A tyrosine on a short strand is the landmark of this site on a glycosyltransferase family 2 protein from Enterobacterales. A lysine-rich helix lies nearby, and a proline-containing loop follows the strand. The binder is a nanobody, numbered sequentially along its chain.

The target sequence: MDELKYPLVSIIMPAYNSQYTIKDTIQSVLKQTYPNWELLITDDLSSDSTPKIIKKFAAQDPRIKLYSNPLNSGASVSRNNSLKNANGEFIA

The starting nanobody: QVQLVQSGGGLVQAGGSLRLSCAASVRGYSILYMGWYRQAPGKQRELVADISNRGSTDYADSGKGRFTISRDNAKNTVYLQMNRLKPEDTAVYYCHALPLSPILQSAWGQGTQVTVSS

The two are predicted to dock like this:
Amino acid sequence: MDELKYPLVSIIMPAYNSQYTIKDTIQSVLKQTYPNWELLITDDLSSDSTPKIIKKFAAQDPRIKLYSNPLNSGASVSRNNSLKNANGEFIA
Amino acid sequence: QVQLVQSGGGLVQAGGSLRLSCAASVRGYSILYMGWYRQAPGKQRELVADISNRGSTDYADSGKGRFTISRDNAKNTVYLQMNRLKPEDTAVYYCHALPLSPILQSAWGQGTQVTVSS
């Protein structure tokens, strides 16, 4: 990927008990025509199928990066953890 | 990052058995999920079995009743016992680990070939 033409965009996504919506949200990122992104998903110890769904997508696309909070910590902590791990020149 | 080293695999005749092992190298963090995925030629990588740090398991239908996942939390090692193997089980098998960490990304092993001849 030519980083001068297409700088890396880091997309920050907190996840918690979102089994019915997380697939559509990830798919909306996959549909982007901009090619050079990473999707950083921090799961906040979901008790439903949310982590299973995310793992399935991460198995398919190495741009999808999964993290897990060690304790249920809320959306702000999940977003901050994804932000700390971001490598892109731009954050979305 | 978490490094995963897989062992096991190889060529086996239908009806045979194999045991896969995967050791995670991580310091200071426990691992929430460890699991096995597989990818046959021309297919997407798919779950085979997953196990949580508390021992909760999830099995794909394709190996249910024939495959057993287990883990040794002290060694950060996950095992897949595969019995009554079929040619349809031929694939590259990948270990996966999700640490309980705000800074360590989930990780994949290097893959090991399992080939089941008829």

Nothing here is measured in a laboratory: the structures are computed, and every effect is judged from the predicted interface.

At the start, the nanobody's CDR3 loop runs along target K65 to S68, the strand bearing that tyrosine, Y67. CDR2 and several framework residues face the helix. Each variant is made from, and compared with, the reference, the leading design at that point, which changes only where stated. Mutations are always in the nanobody.

What do L98→R and L100→V do in CDR3, where L98 rests against target L66, Y67 and S68, and L100 against P70? The variant is a far poorer predicted binder, and cannot be placed reliably on the target. A charged arginine probably suits this greasy contact badly, though the shorter valine may share the blame.

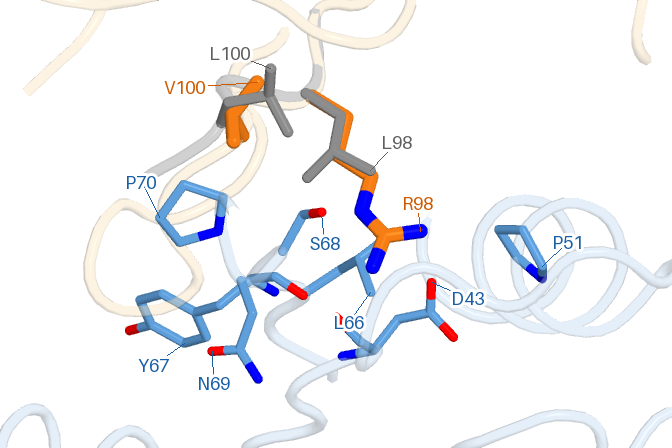
L98→R and L100→V, laid onto the earlier pose near target L66, Y67, S68 and P70, with old side chains gray, new ones orange and target residues blue. In every panel, a dashed line is a polar contact in that particular model; a bond that most other predictions lack is treated as absent in the text.

How about S101→D with L104→A, given that S101 forms a backbone hydrogen bond with target S68 and L104 only grazes L66 and Y67? This pair is expected to give a weaker binder. D101 keeps the backbone bond and A104 still brushes Y67, so the contacts do little to explain the decline.

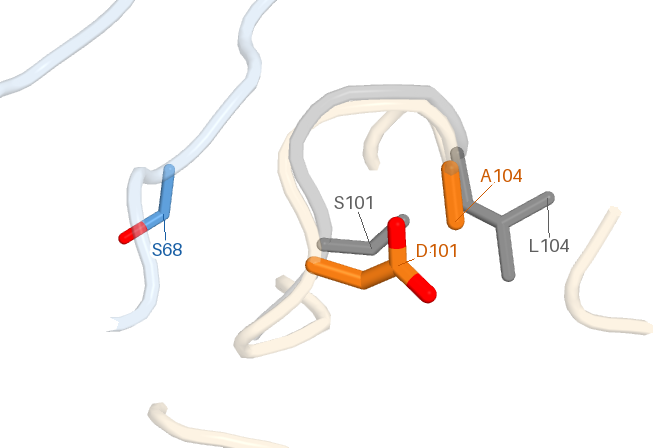
S101→D and L104→A, with target S68.

Can CDR3 take the greasier S101→L, I103→F and S106→V? The serines pair through their backbones with target S68 and L66, respectively, while I103 skims Y67 and N85. A much weaker binder is expected, and no dependable arrangement emerges. The added bulk may disturb the backbone pairing, but no single mutation can be held responsible.

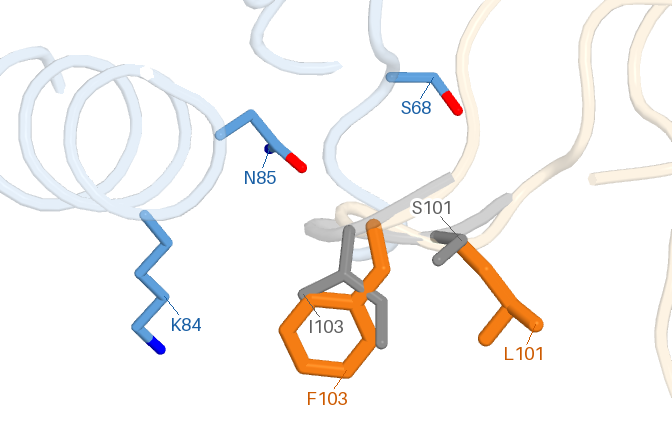
S101→L and I103→F, with target S68, K84 and N85.

What follows from D50→G and S106→Y, when D50 in CDR2 forms a salt bridge with target K55 and S106 bonds to the backbone of L66? The result is a far poorer predicted binder with an uncertain position. Glycine cannot make the salt bridge, and a tyrosine ring may crowd the strand.

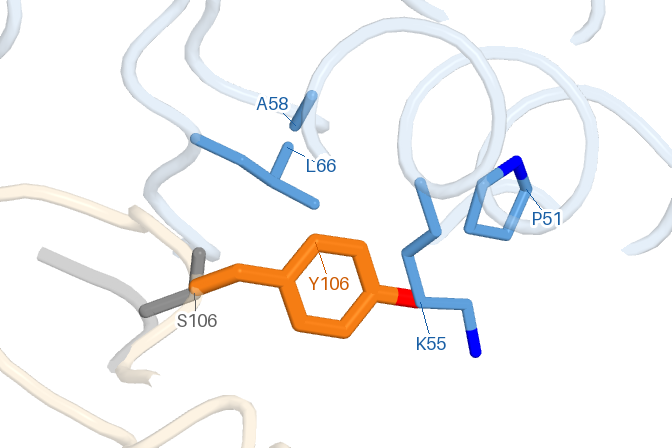
S106→Y, laid onto the earlier pose near target K55, A58 and L66.

And if D58→M, I103→F and Q105→D come together? D58 in CDR2 forms a salt bridge with target K52, I103 is peripheral, and Q105 lies against K65 and Y67. This variant is expected to be a much weaker binder, and its placement is unreliable. Methionine gives up the charge pairing, while aspartate may be too short to cover Y67.

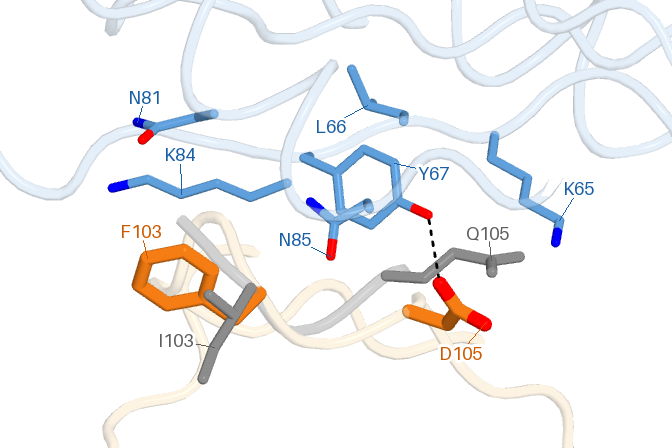
Q105→D and I103→F, with target K65, Y67, K84 and N85.

What comes of L32→G in CDR1 and L104→G, where the first leucine lightly touches target L45 and S68, and the second L66 and Y67? Together they make a far poorer predicted binder, without a trustworthy complex. Such faint contacts hardly account for that; perhaps the leucines support the nanobody's own loops, which glycines would loosen.

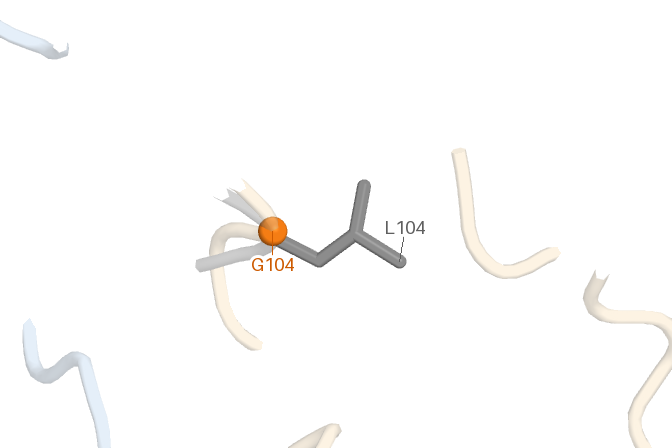
L104→G, with no target residue close enough to be drawn.

How does CDR3 respond to P102→S, L104→G and S106→D? P102 sits against target P70 and N81 and bonds through its backbone to N85; L104 grazes the strand, and S106 pairs with L66. Again a much weaker binder is expected, with no settled position. Both variants carrying G104 fare badly, which suggests, without proving, that the loop needs a side chain there.

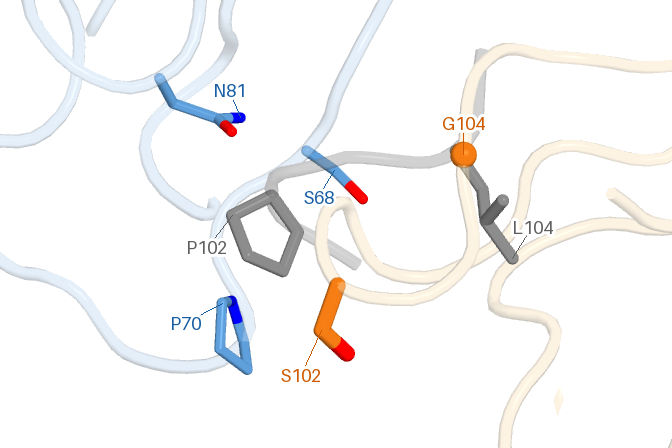
P102→S and L104→G, with target S68, P70 and N81.

What about D58→E, at the salt bridge to target K52, with I103→T, at the light contact with Y67 and N85? The variant is about as good a predicted binder as the reference, and is not kept. E58 retains the bridge and also leans on K52, while T103 remains peripheral. Charge seems to matter more than length at 58.

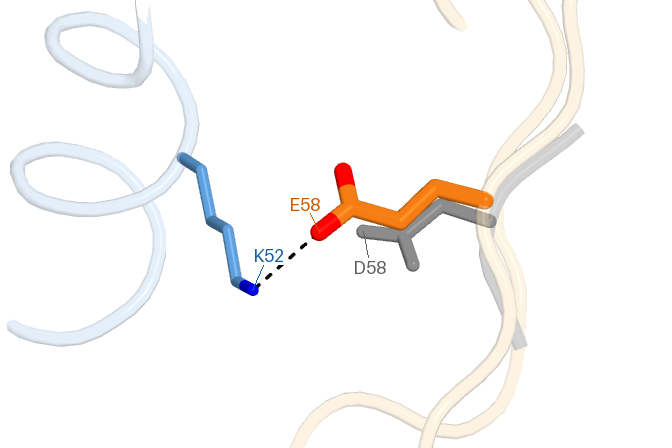
D58→E, with target K52.

What happens with D50→W, H96→V and S101→V, where D50 pairs with the charge of target K55, H96 in CDR3 lies against that lysine, and S101 bonds to S68? The variant is a far poorer predicted binder and cannot be positioned with confidence. A plausible cause is that K55 now faces hydrophobic side chains in place of two polar partners.

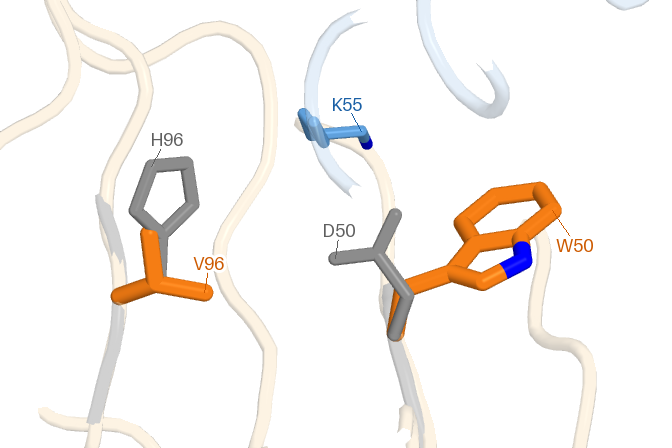
D50→W and H96→V, laid onto the earlier pose near target K55.

Where do P102→S, L104→I and Q105→E lead? The proline contacts target P70, N81 and N85, the leucine skims L66 and Y67, and the glutamine rests on K65 and Y67. This is a better predicted binder, and it becomes the reference with all three mutations. S102 leaves P70 but adds a backbone hydrogen bond with S68, which proline, lacking an amide hydrogen, could not donate. I104 and E105 keep their predecessors' contacts, and D58 settles against K52. The negative charge near K65 may also help, although no salt bridge appears.

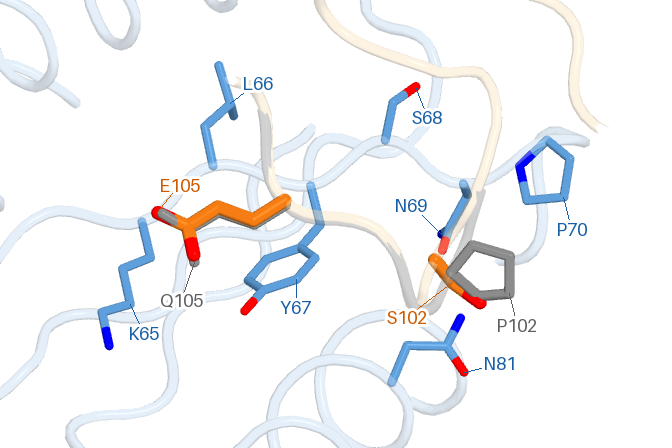
P102→S and Q105→E, with target K65, Y67, S68, P70 and N81.

What, then, of S101→A with the reversal E105→Q, given the serine's backbone bond to target S68 and the glutamate's place against K65 and Y67? A much weaker binder is expected. A101 loses the bond, Q105 touches the same residues as before, and S102 trades packing against N81 for hydrogen bonds to it. Either the lost bond or the lost charge could be responsible.

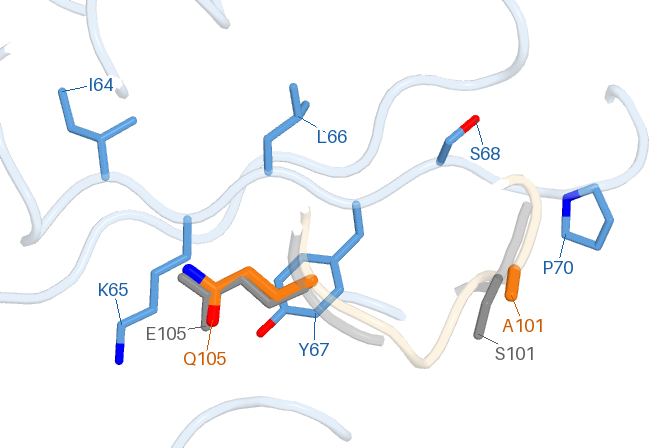
E105→Q and S101→A, with target K65, Y67 and S68.

Suppose E105→Q, beside target K65 and Y67, is paired instead with S106→D, at the backbone bond to L66? The variant is a far poorer predicted binder, with no reliable placement. The mutation shared with the previous variant casts suspicion on losing E105, though it is never tested alone.

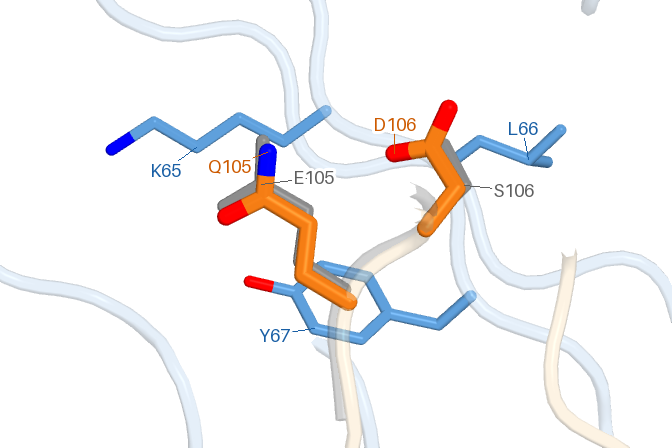
E105→Q and S106→D, with target K65, L66 and Y67.

How does S101→A fare alongside I103→G, when S101 bonds to target S68 and I103 merely brushes Y67 and N85? The variant is expected to be a stronger binder, and both mutations pass into the new reference. A101 again loses its bond, but the backbone of P99 now bonds to S68, and that of G103 to N81. S102 gives up its bonds to S68 and N85, moving against P70 and hydrogen bonding to N81. Glycine's flexibility probably permits this rearrangement. Since A101 is tolerated here, E105→Q looks the likelier cause of the earlier decline.

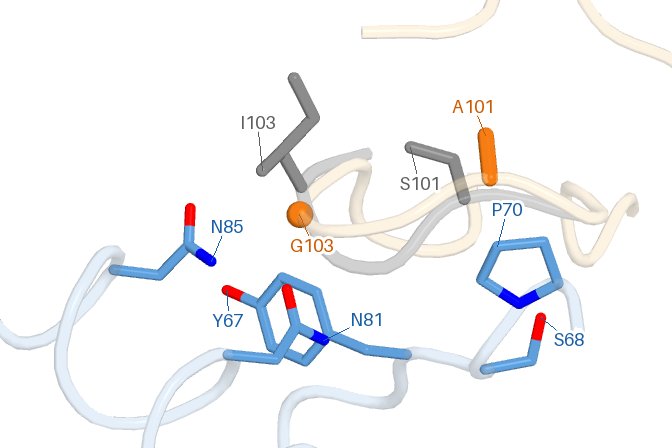
I103→G and S101→A, with target Y67, S68, P70 and N81.

What do P99→R and E105→I bring, with P99 bonded to target S68 and E105 lying against K65 and Y67? They yield a far poorer predicted binder whose position is unresolved. Removing the proline may relax a useful bend, and isoleucine offers K65 no opposite charge.

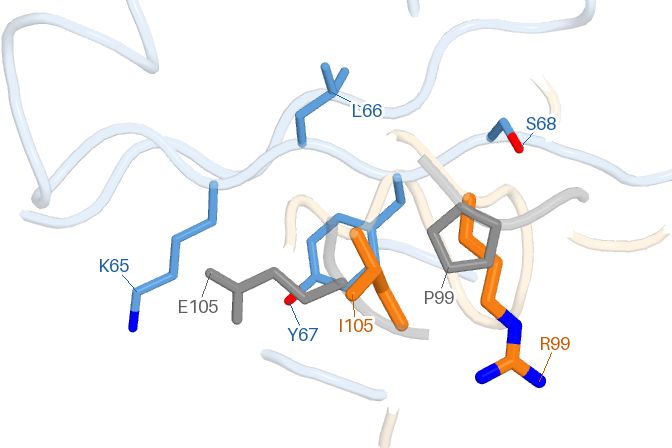
E105→I and P99→R, laid onto the earlier pose near target K65, Y67 and S68.

Is there room for S102→M and G103→L, where S102 touches target P70 and both residues hydrogen bond to N81? This variant is expected to be a much weaker binder. Yet M102 spreads across N69, P70, V77 and N81, with backbone bonds to N81 and N85, and L103 reaches K84. The added contacts do not explain the result; losing glycine may force a less favorable loop shape.

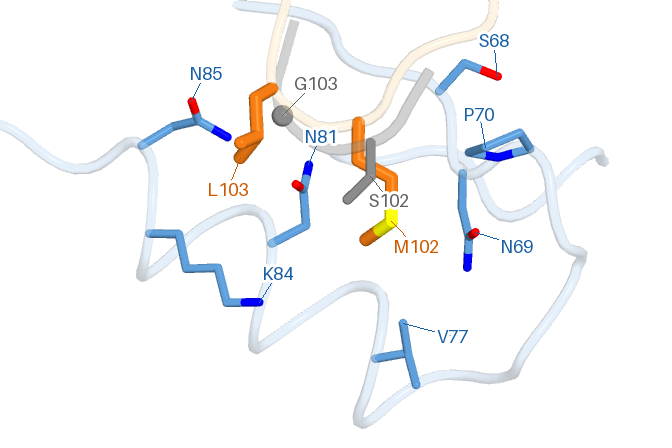
S102→M and G103→L, with target N69, P70, V77, N81 and K84.

What happens with S102→R and S106→D, when the first serine contacts target P70 and N81, and the second lies against L66 and pairs with its backbone? The variant is a better predicted binder and takes over as the reference, carrying both mutations. D106 keeps the pairing and adds a side-chain hydrogen bond to the L66 backbone, while E105 gains one to Y67. R102 only skims S68, P70 and N72. A firmer hold on the strand is a plausible reason, but D106 also appears in two much poorer variants, so any benefit seems to depend on its neighbors.

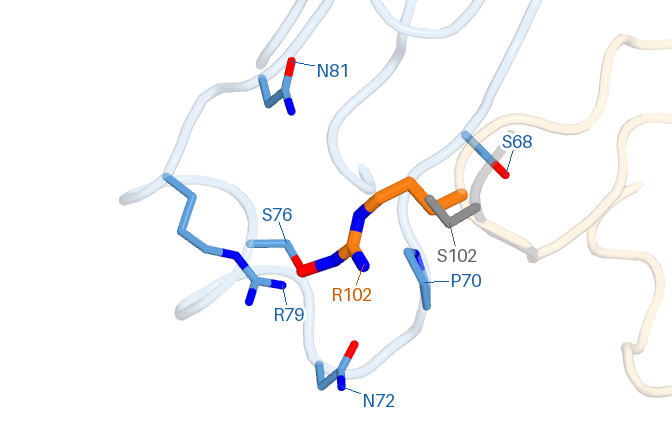
S102→R, with target S68, P70, N72 and N81.

How do D50→T and L98→D compare, one at the salt bridge with target K55, the other at the contact with L66, Y67 and S68? A much weaker binder is expected, and no credible complex forms. Threonine cannot balance the lysine's charge, and aspartate is a poor match for a largely nonpolar patch, so both probably hurt.

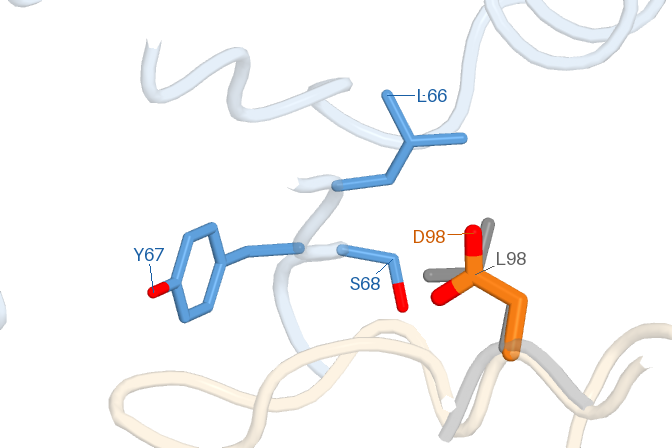
L98→D, laid onto the earlier pose near target L66, Y67 and S68.

And D58→H with the reversal R102→S, where D58 pairs with target K52 and R102 lightly touches S68, P70 and N72? The variant is a far poorer predicted binder, again without a dependable placement. The lost salt bridge is one suspect. Serine at 102 served earlier references, but every variant combining it with D106 fares badly, so the arginine may matter more than its contacts suggest.

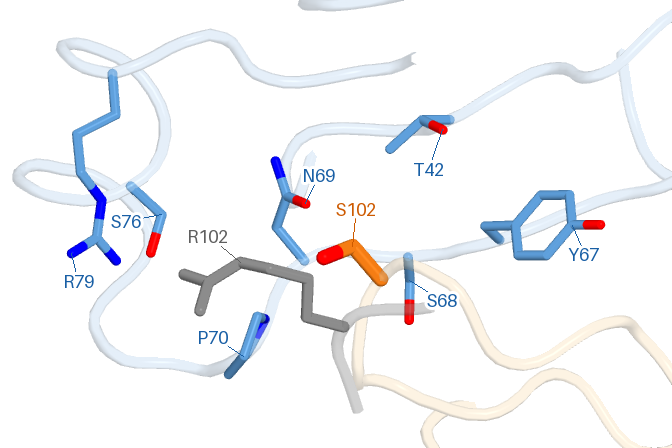
R102→S, laid onto the earlier pose near target S68, N69 and P70.

The best design overall is therefore the reference carrying S101→A, P102→R, I103→G, L104→I, Q105→E and S106→D, all in CDR3. It is a far better predicted binder than the start, and its interface is modelled with confidence.

Its sequence: QVQLVQSGGGLVQAGGSLRLSCAASVRGYSILYMGWYRQAPGKQRELVADISNRGSTDYADSGKGRFTISRDNAKNTVYLQMNRLKPEDTAVYYCHALPLARGIEDAWGQGTQVTVSS

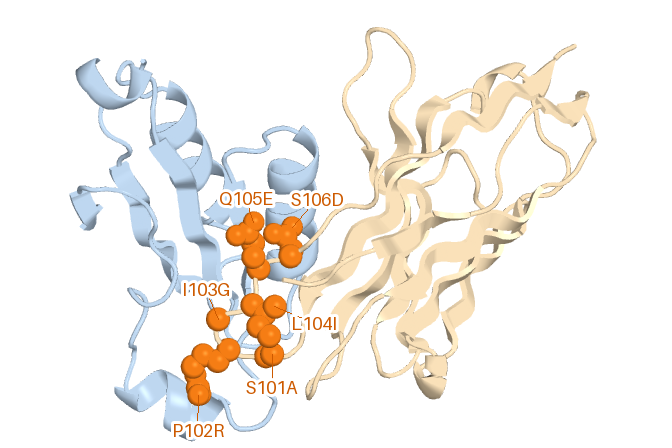
The final complex, with the target pale blue, the nanobody pale orange and side chains that differ from the start as orange spheres.

On the target's helix, the predictions favor acidic partners for the lysines: D50 for K55, which H96 and Y33 also flank, and aspartate or glutamate at 58 for K52. Framework Y37, R45 and W108 cover target A59, though they are never varied.

Along the strand, they favor hydrophobic L98 against target L66, Y67 and S68, with L100 against P70 and the backbone of P99 bonded to S68. Position 105 does best as glutamate, long enough to lie against K65 and hydrogen bond to Y67. Position 106 needs a small polar residue that pairs with L66, with aspartate favored in the company of R102 and E105. The loop tip does well with small A101 and flexible G103.

Because mutations always come in groups, these preferences remain inferences. The predictions argue against removing the acids at 50, 58 and 105, placing a charge at 98, putting glycine at 104, or adding hydrophobic bulk at 101 to 103 or 106, even where it creates more contacts.